# Shaping a minibinder against a META domain protein

The target is a META domain-containing protein from Pedobacter chinensis, and the sequence used here may be a single domain of it. The binding site lies across several strands and their neighbouring loops, with a mix of aromatic, aliphatic and polar side chains.

Target sequence: MTLSLLSCRKDKDDDKLNLYEGTWEMKSSVNGLNGVRTDYSSGNGNIIILSGSSYEIFSNHQPVTKGTFQIVQETSILTNAMKNRIIYDNSSDVRTFIEKKDNNLTLFIDAYDGPSTIYVKK

Starting design, a helical minibinder of 63 residues: MSELERKLRRFVRRALREGIPEEEVRAFVREFRRNGGSSAALATMAQASPEMARIAAEVMRED

In silico complex, binder last:
């Protein structure tokens, strides 16, 4: 019996979510206006956990909020380039973009003086 | 752009520039909550200022 040749399954629809999975601890942040950097020591407890389509956020080891997230592509107004945007709980009020390189996760707010914050994978 | 978003962006900018006394953070968050603030805003605050976000979370859990 022949195998189904019409198995046109698309198995990579969630690759963007899988890319960002992990437990991420804040490492540094940069003020978008003046470039001043703040560094955080290891064990600071400023954490974002991304798992599946769920997120949970802690600050100084205290829970802050949790919910669901989506990753979409949008044009950044600062760079005029297509970037990955994270959307929390279907809210679209703040344009937060997300990038991963190696074990670093960068979140930045797409505004003139928006912060850029780097997390490291734990 | 909503009034809540403008207020949030202004507050985050001030926090990054100079810090904000805890009492002022609590006052802002109470007003923000009264006007329908959401958990997505808390996620934004946590990215910008972990101290502010911790305080905000305490206020959002009141009552």
């Amino acid at each position: 019996m022949t195998l189904s040749l019409l198995s046109c399954r698309k198995d990579k629809d969630d690759d963007k979510l899988n890319l960002y999975e992990g437990t991420w601890e804040m490492k540094s942040s940069v003020n978008g206006l003046n470039g001043v950097r703040t560094d955080y020591s290891s064990g600071n407890g400023n954490i974002i956990i991304l798992s599946g389509s769920s997120y949970e956020i802690f600050s100084n080891h205290q829970p802050v909020t949790k919910g669901t997230f989506q990753i979409v592509q949008e044009t950044s107004i600062l760079t005029n380039a297509m970037k990955n945007r994270i959307i929390y709980d279907n809210s679209s009020d703040v344009r937060t973009f997300i990038e991963k390189k190696d074990n670093n996760l960068t979140l930045f707010i797409d505004a003139y003086d928006g912060p850029s914050t780097i997390y490291v994978k734990k | 752009m909503s009034e809540l978003e403008r207020k949030l962006r202004r507050f985050v900018r001030r926090a990054l520039r100079e810090g904000i006394p805890e009492e002022e953070v609590r006052a802002f968050v109470r007003e923000f909550r009264r006007n329908g603030g959401s958990s997505a805003a808390l996620a934004t605050m946590a990215q910008a200022s972990p101290e502010m976000a911790r305080i905000a979370a305490e206020v959002m859990r009141e009552d």

Every structure and every effect on binding described here is a computed estimate, presumably a sensible one, and none has been measured. Each variant is compared with the parent, meaning the best design so far. Mutations are always in the binder.

## Helix 1 beside target D113

Problem: Binder R13 lies against target D113 and forms a salt bridge with it. What does R13->K do?

Solution: The predicted effect is neutral, and the parent stays. Lysine keeps the packing and the salt bridge and also touches target L33. One long, positively charged side chain apparently substitutes for another.

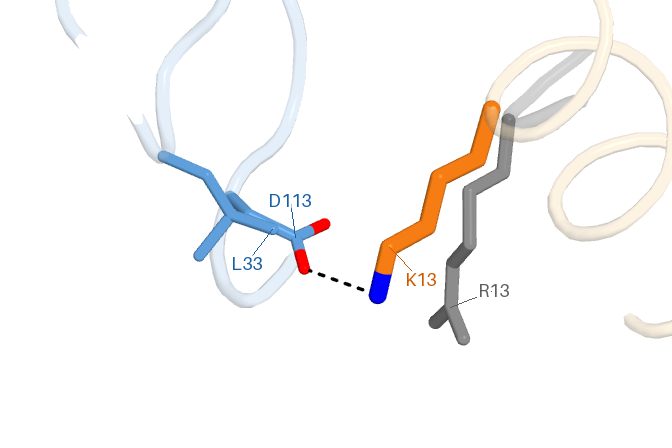
R13->K beside target L33 and D113, with the old side chain gray, the new one orange and target residues blue. Dashes in these pictures mark polar contacts in a single prediction; the text counts only contacts that most of the models share.

Problem: What if R13->Q removes the charge that pairs with target D113?

Solution: The predicted effect is again neutral. Glutamine still rests on D113, but the salt bridge goes, as do hydrogen bonds from binder S39 to target D89 and from binder R61 to the target P63 backbone. The charge pair seems dispensable.

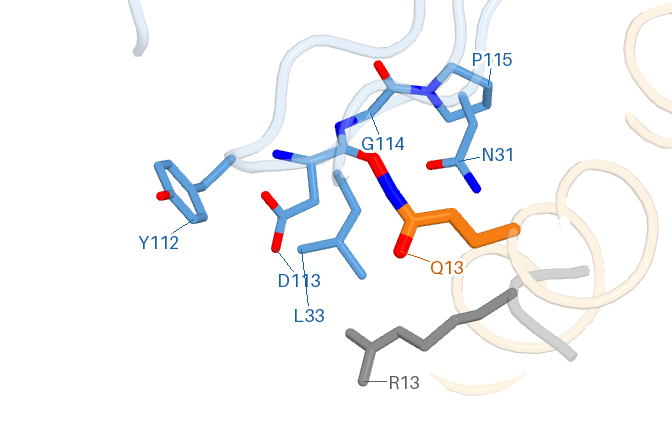
R13->Q among target N31, L33, D113 and P115.

## Helices 3 and 4 against the strands

Problem: Binder T44, in helix 3, sits on target V94. How does T44->V, which replaces its hydroxyl with a methyl, fare?

Solution: This variant has a neutral predicted effect and is not kept. Valine holds the same contact, probably because it shares threonine's branched shape. Elsewhere, binder L16 gains a backbone hydrogen bond to target N31.

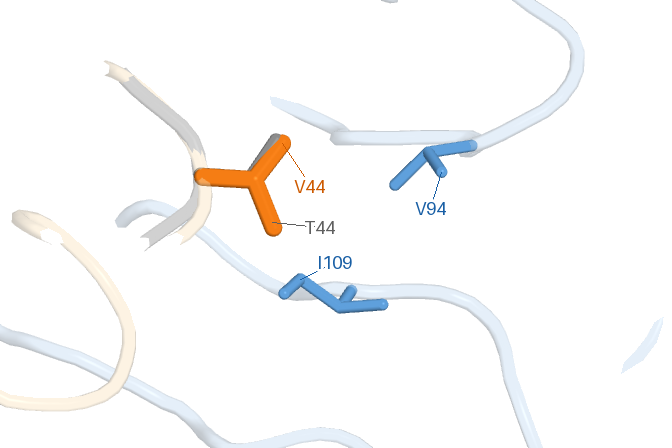
T44->V next to target V94 and I109.

Problem: Binder P50, in helix 4, nestles against target M26 and N46. What follows from P50->R?

Solution: The predicted effect is strongly negative. The variant cannot be placed on the target with confidence, so its contacts are unknown. A long, charged arginine may not fit where the compact ring sat, and proline may also help shape the helix.

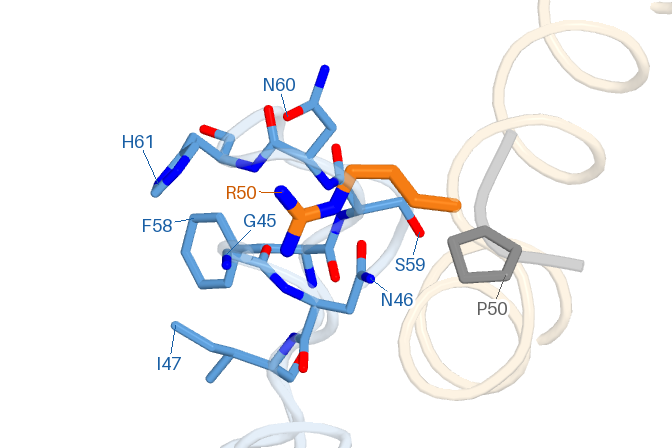
P50->R laid onto the parent's pose, near target N46, S59 and N60.

Problem: How does T44->F fare, putting an aromatic ring where threonine meets target V94?

Solution: The predicted effect is neutral, so threonine stays. Phenylalanine reaches target I109 as well as V94, and binder S39 gains a hydrogen bond to target T65. There seems to be room for a ring, though the extra contact brings no clear benefit.

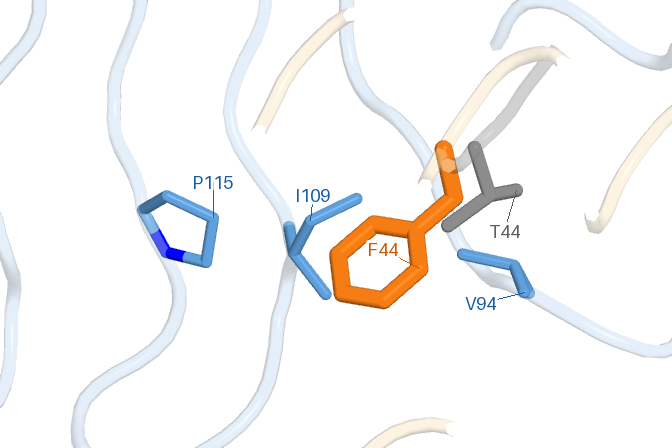
T44->F with target V94, I109 and P115.

Problem: Binder A57, in helix 4, touches target V64. What does the longer, charged side chain of A57->K do?

Solution: Here the predicted effect is negative. Lysine lies against target P63 and V64 and hydrogen-bonds to the P63 backbone, while binder R61 loses its bond to that backbone. Other variants lose that bond harmlessly, so the cost may lie in crowding a charged chain against a nonpolar spot.

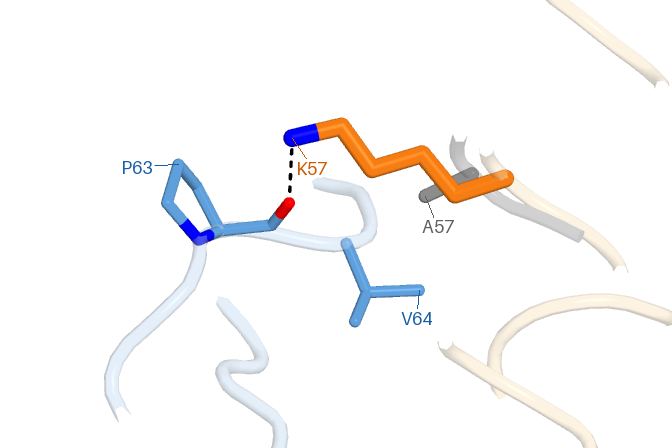
A57->K beside target P63 and V64.

## Polar contacts along helix 1

Problem: Binder E5 presses against target D93, bringing two negative charges close together. What comes of E5->T?

Solution: The predicted effect is neutral, and the mutation is dropped. Threonine stays against D93 and hydrogen-bonds to it. Binder S2 also bonds to D93, and binder R54 touches target N60. The chemistry looks better matched, but these contacts do not explain why nothing is gained.

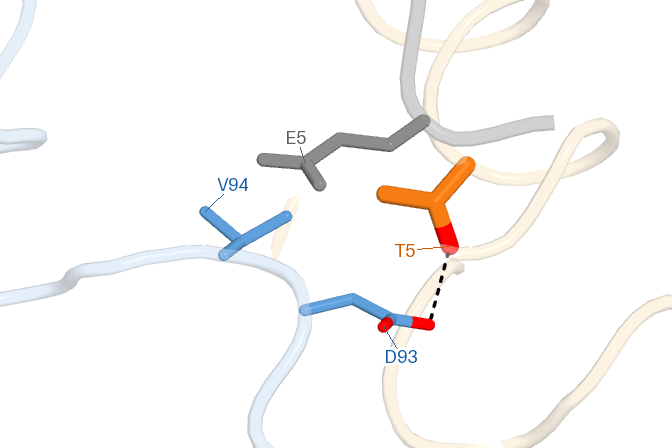
E5->T near target D93 and V94.

Problem: What happens when R13->N puts a short amide in place of the arginine paired with target D113?

Solution: Once more the predicted effect is neutral. Asparagine touches target N31 and L33 and makes hydrogen bonds involving backbone atoms with target N31, G32 and D113. Binder R9 takes over the D113 salt bridge and binder L16 meets N31, while R61 loses its bond to target P63. The rearranged contacts may simply balance the old ones.

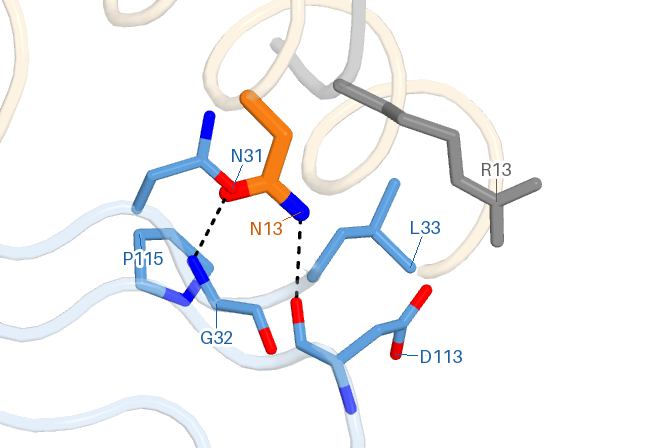
R13->N among target N31, G32, L33 and D113.

## Alanines in helices 3 and 4

Problem: The methyl of binder A53, in helix 4, rests on target V64. What does adding a hydroxyl with A53->S do?

Solution: The predicted effect is negative, and the binder's placement becomes uncertain. Serine is only a little larger, but its hydroxyl may lack a partner beside the valine. It also favors a helix less than alanine does.

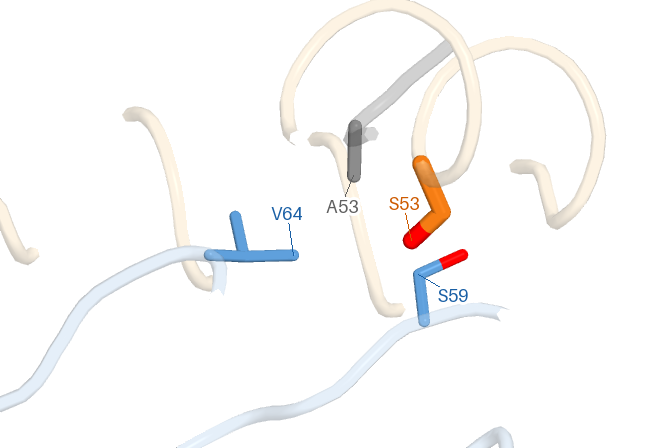
A53->S near target S59 and V64.

Problem: What about A53->L, which keeps the residue facing target V64 nonpolar but enlarges it?

Solution: A large negative effect is predicted, again without a reliable binding position. Leucine would suit a valine neighbour chemically, so lack of space is the likelier cause.

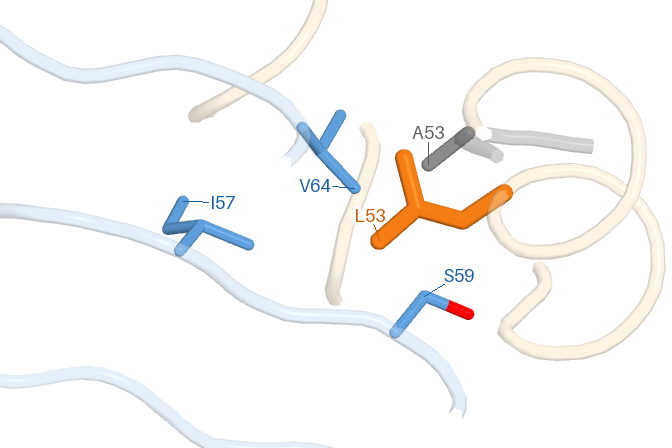
A53->L with target I57, S59 and V64.

Problem: Binder A40, in helix 3, lies on target Y88. How does A40->D fare?

Solution: The predicted effect is strongly negative, and no dependable complex emerges. Aspartate probably pays to shed water against the tyrosine ring, and nearby target D89 could repel it.

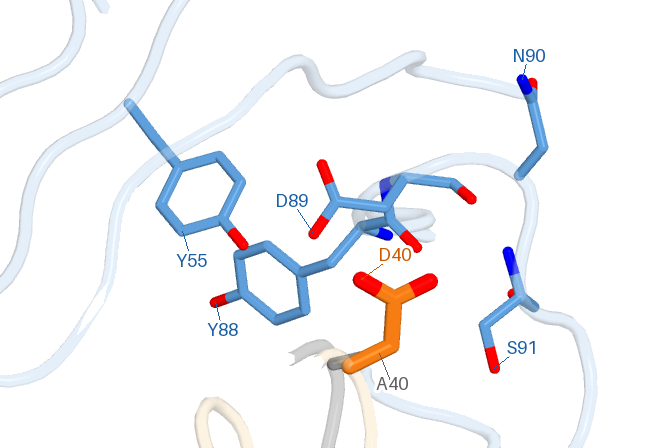
A40->D laid onto the parent's pose, near target Y55, Y88 and D89.

## Side chains of helices 1 and 4

Problem: Binder R17, in helix 1, only grazes target N31. What does shortening it with R17->T do?

Solution: The variant's predicted effect is neutral, and the parent is unchanged. Threonine brushes target N31 and L33. This position probably has too little contact for the swap to matter.

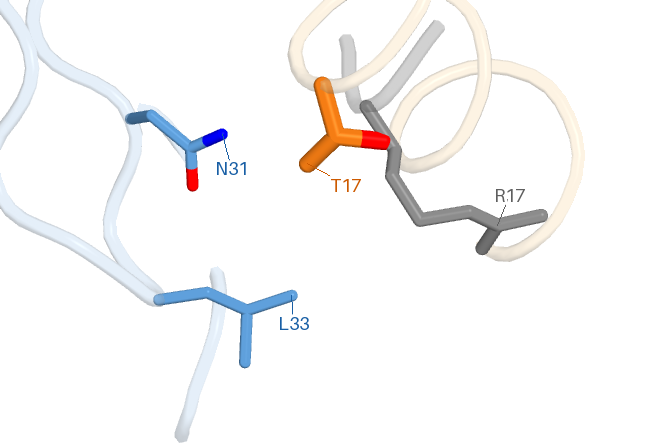
R17->T near target N31 and L33.

Problem: How does R13->T fare in place of the arginine that packs and pairs with target D113?

Solution: Its predicted effect is negative. Threonine hardly reaches D113, whereas lysine, glutamine and asparagine all keep real contact with the target. That contact may matter more than charge, and threonine's branched side chain may also suit the helix poorly.

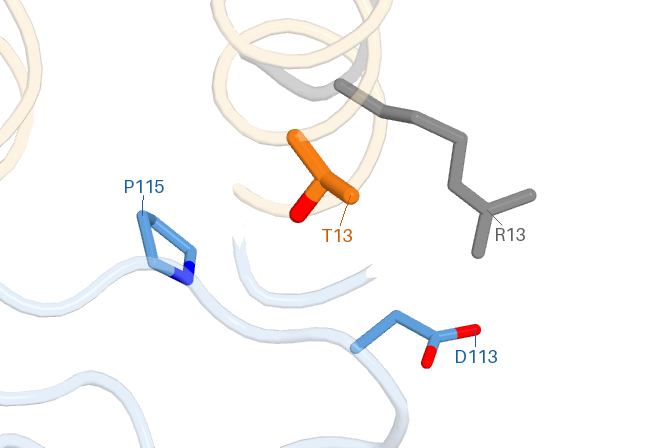
R13->T beside target D113 and P115.

Problem: What does A53->K do where alanine sits against target V64?

Solution: The predicted effect is strongly negative, with no trustworthy placement of the binder. Lysine adds both bulk and charge. Together with serine and leucine, it suggests a tight space suited to a small, nonpolar group.

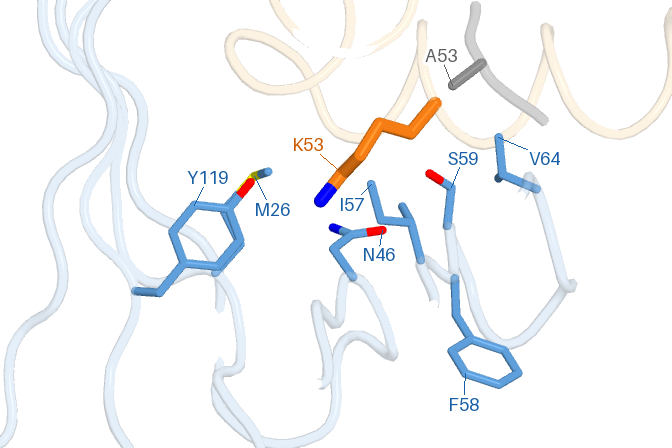
A53->K laid onto the parent's pose, among target M26, I57, S59 and V64.

Problem: Binder L8, in helix 1, makes only glancing contact with target V94. What is the result of L8->V?

Solution: A neutral effect is predicted, and leucine stays. Valine has no lasting contact with the target. Binder L16 and R54 gain backbone hydrogen bonds to target N31 and S59, while binder P50, A53 and R61 lose contacts with target N46, V64 and P63, respectively. These shifts may offset each other.

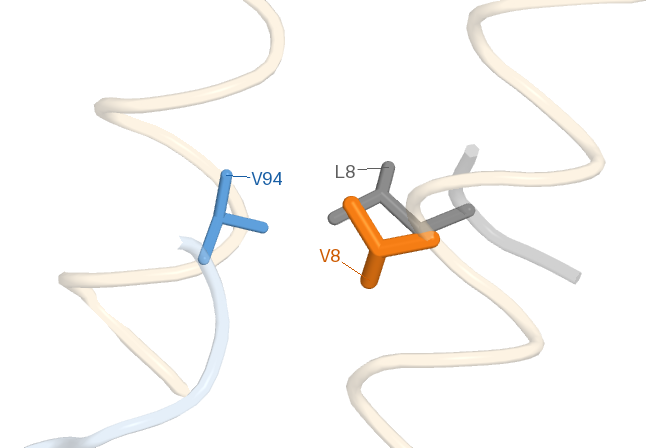
L8->V near target V94.

## Helices 4 and 3 near target Q62 and V94

Problem: Binder E58, in helix 4, has no consistent contact with the target. What does reversing its charge with E58->R do?

Solution: The predicted effect is strongly positive, and this variant becomes the parent. Arginine hydrogen-bonds to target Q62, and binder A48 settles on target P115. Binder R13 loses its salt bridge to target D113, L16 leaves target P115, and S39 loses its bond to target D89. The new bond may anchor helix 4, and removing a negative charge may also help against a target with many aspartates.

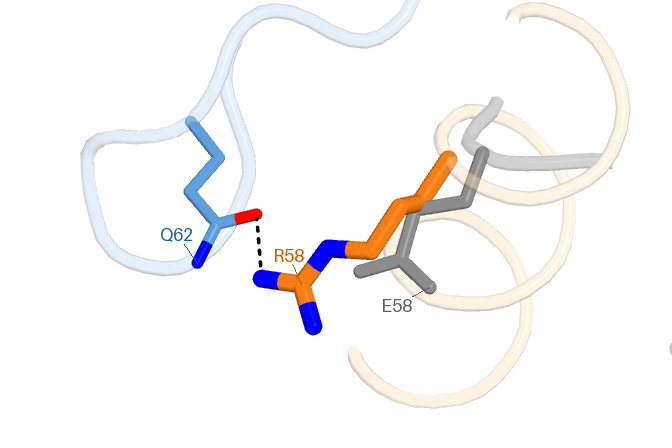
E58->R beside target Q62.

Problem: With R58 in the parent, what does T44->V do where threonine contacts target V94?

Solution: This time the predicted effect is strongly negative, and T44 stays. Valine touches target V94 and I109, and binder P50 gains target Y40, while binder R54 loses its contact with target Q62. These changes do not clearly explain so large a drop. The same mutation is neutral in the starting design, so its effect evidently depends on the rest of the binder.

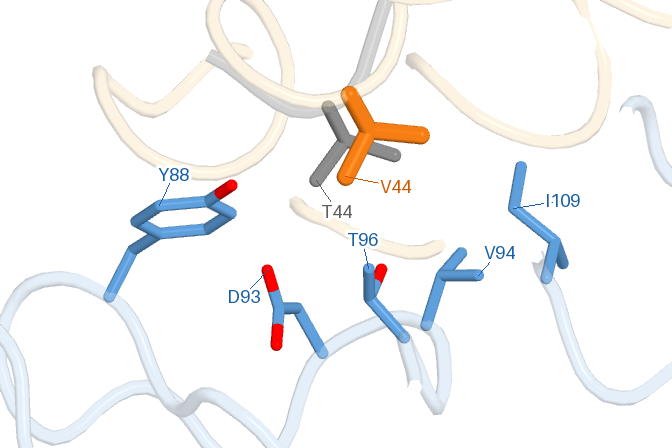
T44->V among target Y88, V94, T96 and I109.

Problem: Binder R58 hydrogen-bonds to target Q62. What happens with the shorter side chain of R58->H?

Solution: The predicted effect is positive, and the mutation is kept. Histidine preserves the bond to Q62, and binder T44 now reaches target I109. Since histidine is mostly uncharged at neutral pH, a positive charge seems unnecessary. Its less flexible side chain may hold the bond at lower cost.

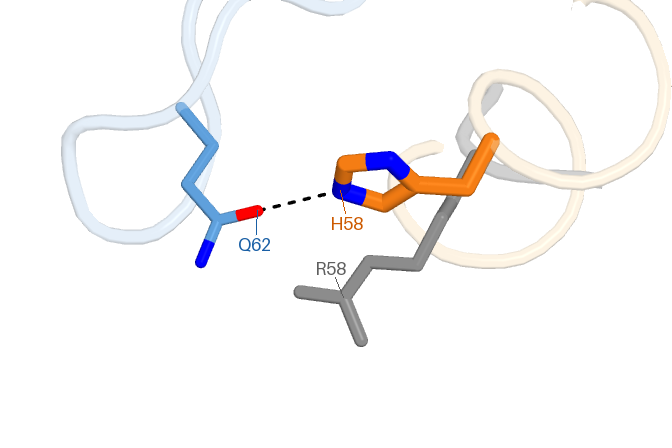
R58->H beside target Q62.

## The whole interface

The best design differs from the start only by E58->H, reached through arginine. Its predicted binding is far better than the starting design's, and its interface is modelled with confidence.

Final sequence: MSELERKLRRFVRRALREGIPEEEVRAFVREFRRNGGSSAALATMAQASPEMARIAAHVMRED

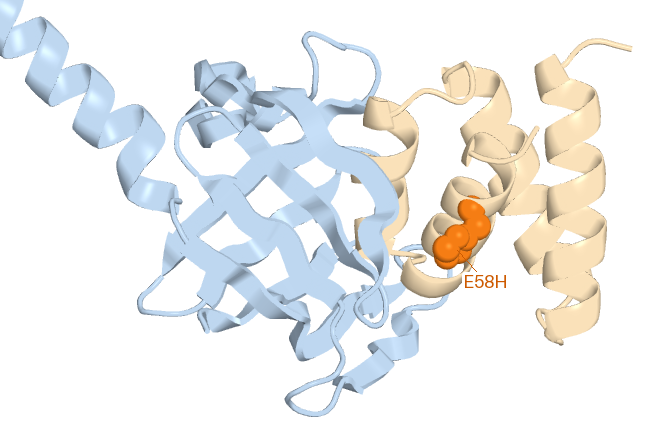
The final complex, with the target pale blue, the binder pale orange and the side chain that differs from the start as orange spheres.

The predictions favor an interface carried by helices 3 and 4. On helix 3, binder A40 and A43 lie on target Y88, with A43 also meeting Y55. Binder S39 and L42 engage target T65, T44 covers target V94 and I109, and A48 touches target P115. Binder Q47 rests on target L107 and hydrogen-bonds to target Y88 and T117. On helix 4, binder P50 fits against target M26 and N46, and A57 against target V64. Binder R54 lies along target S59 and Q62, H58 bonds to Q62, and R61 bonds to the target backbone at P63 and V64.

The predictions favor compact, nonpolar residues at binder positions 40, 50, 53 and 57, although A53 has no clear contact of its own in the final model. Position 58 does best with a hydrogen-bond partner for target Q62, histidine ahead of arginine, and threonine is the safest choice at 44. Helix 1 is more forgiving and offers no predicted gain. The changes to avoid are charged residues at those compact positions, serine or leucine at 53, threonine at 13, and valine at 44 alongside R58.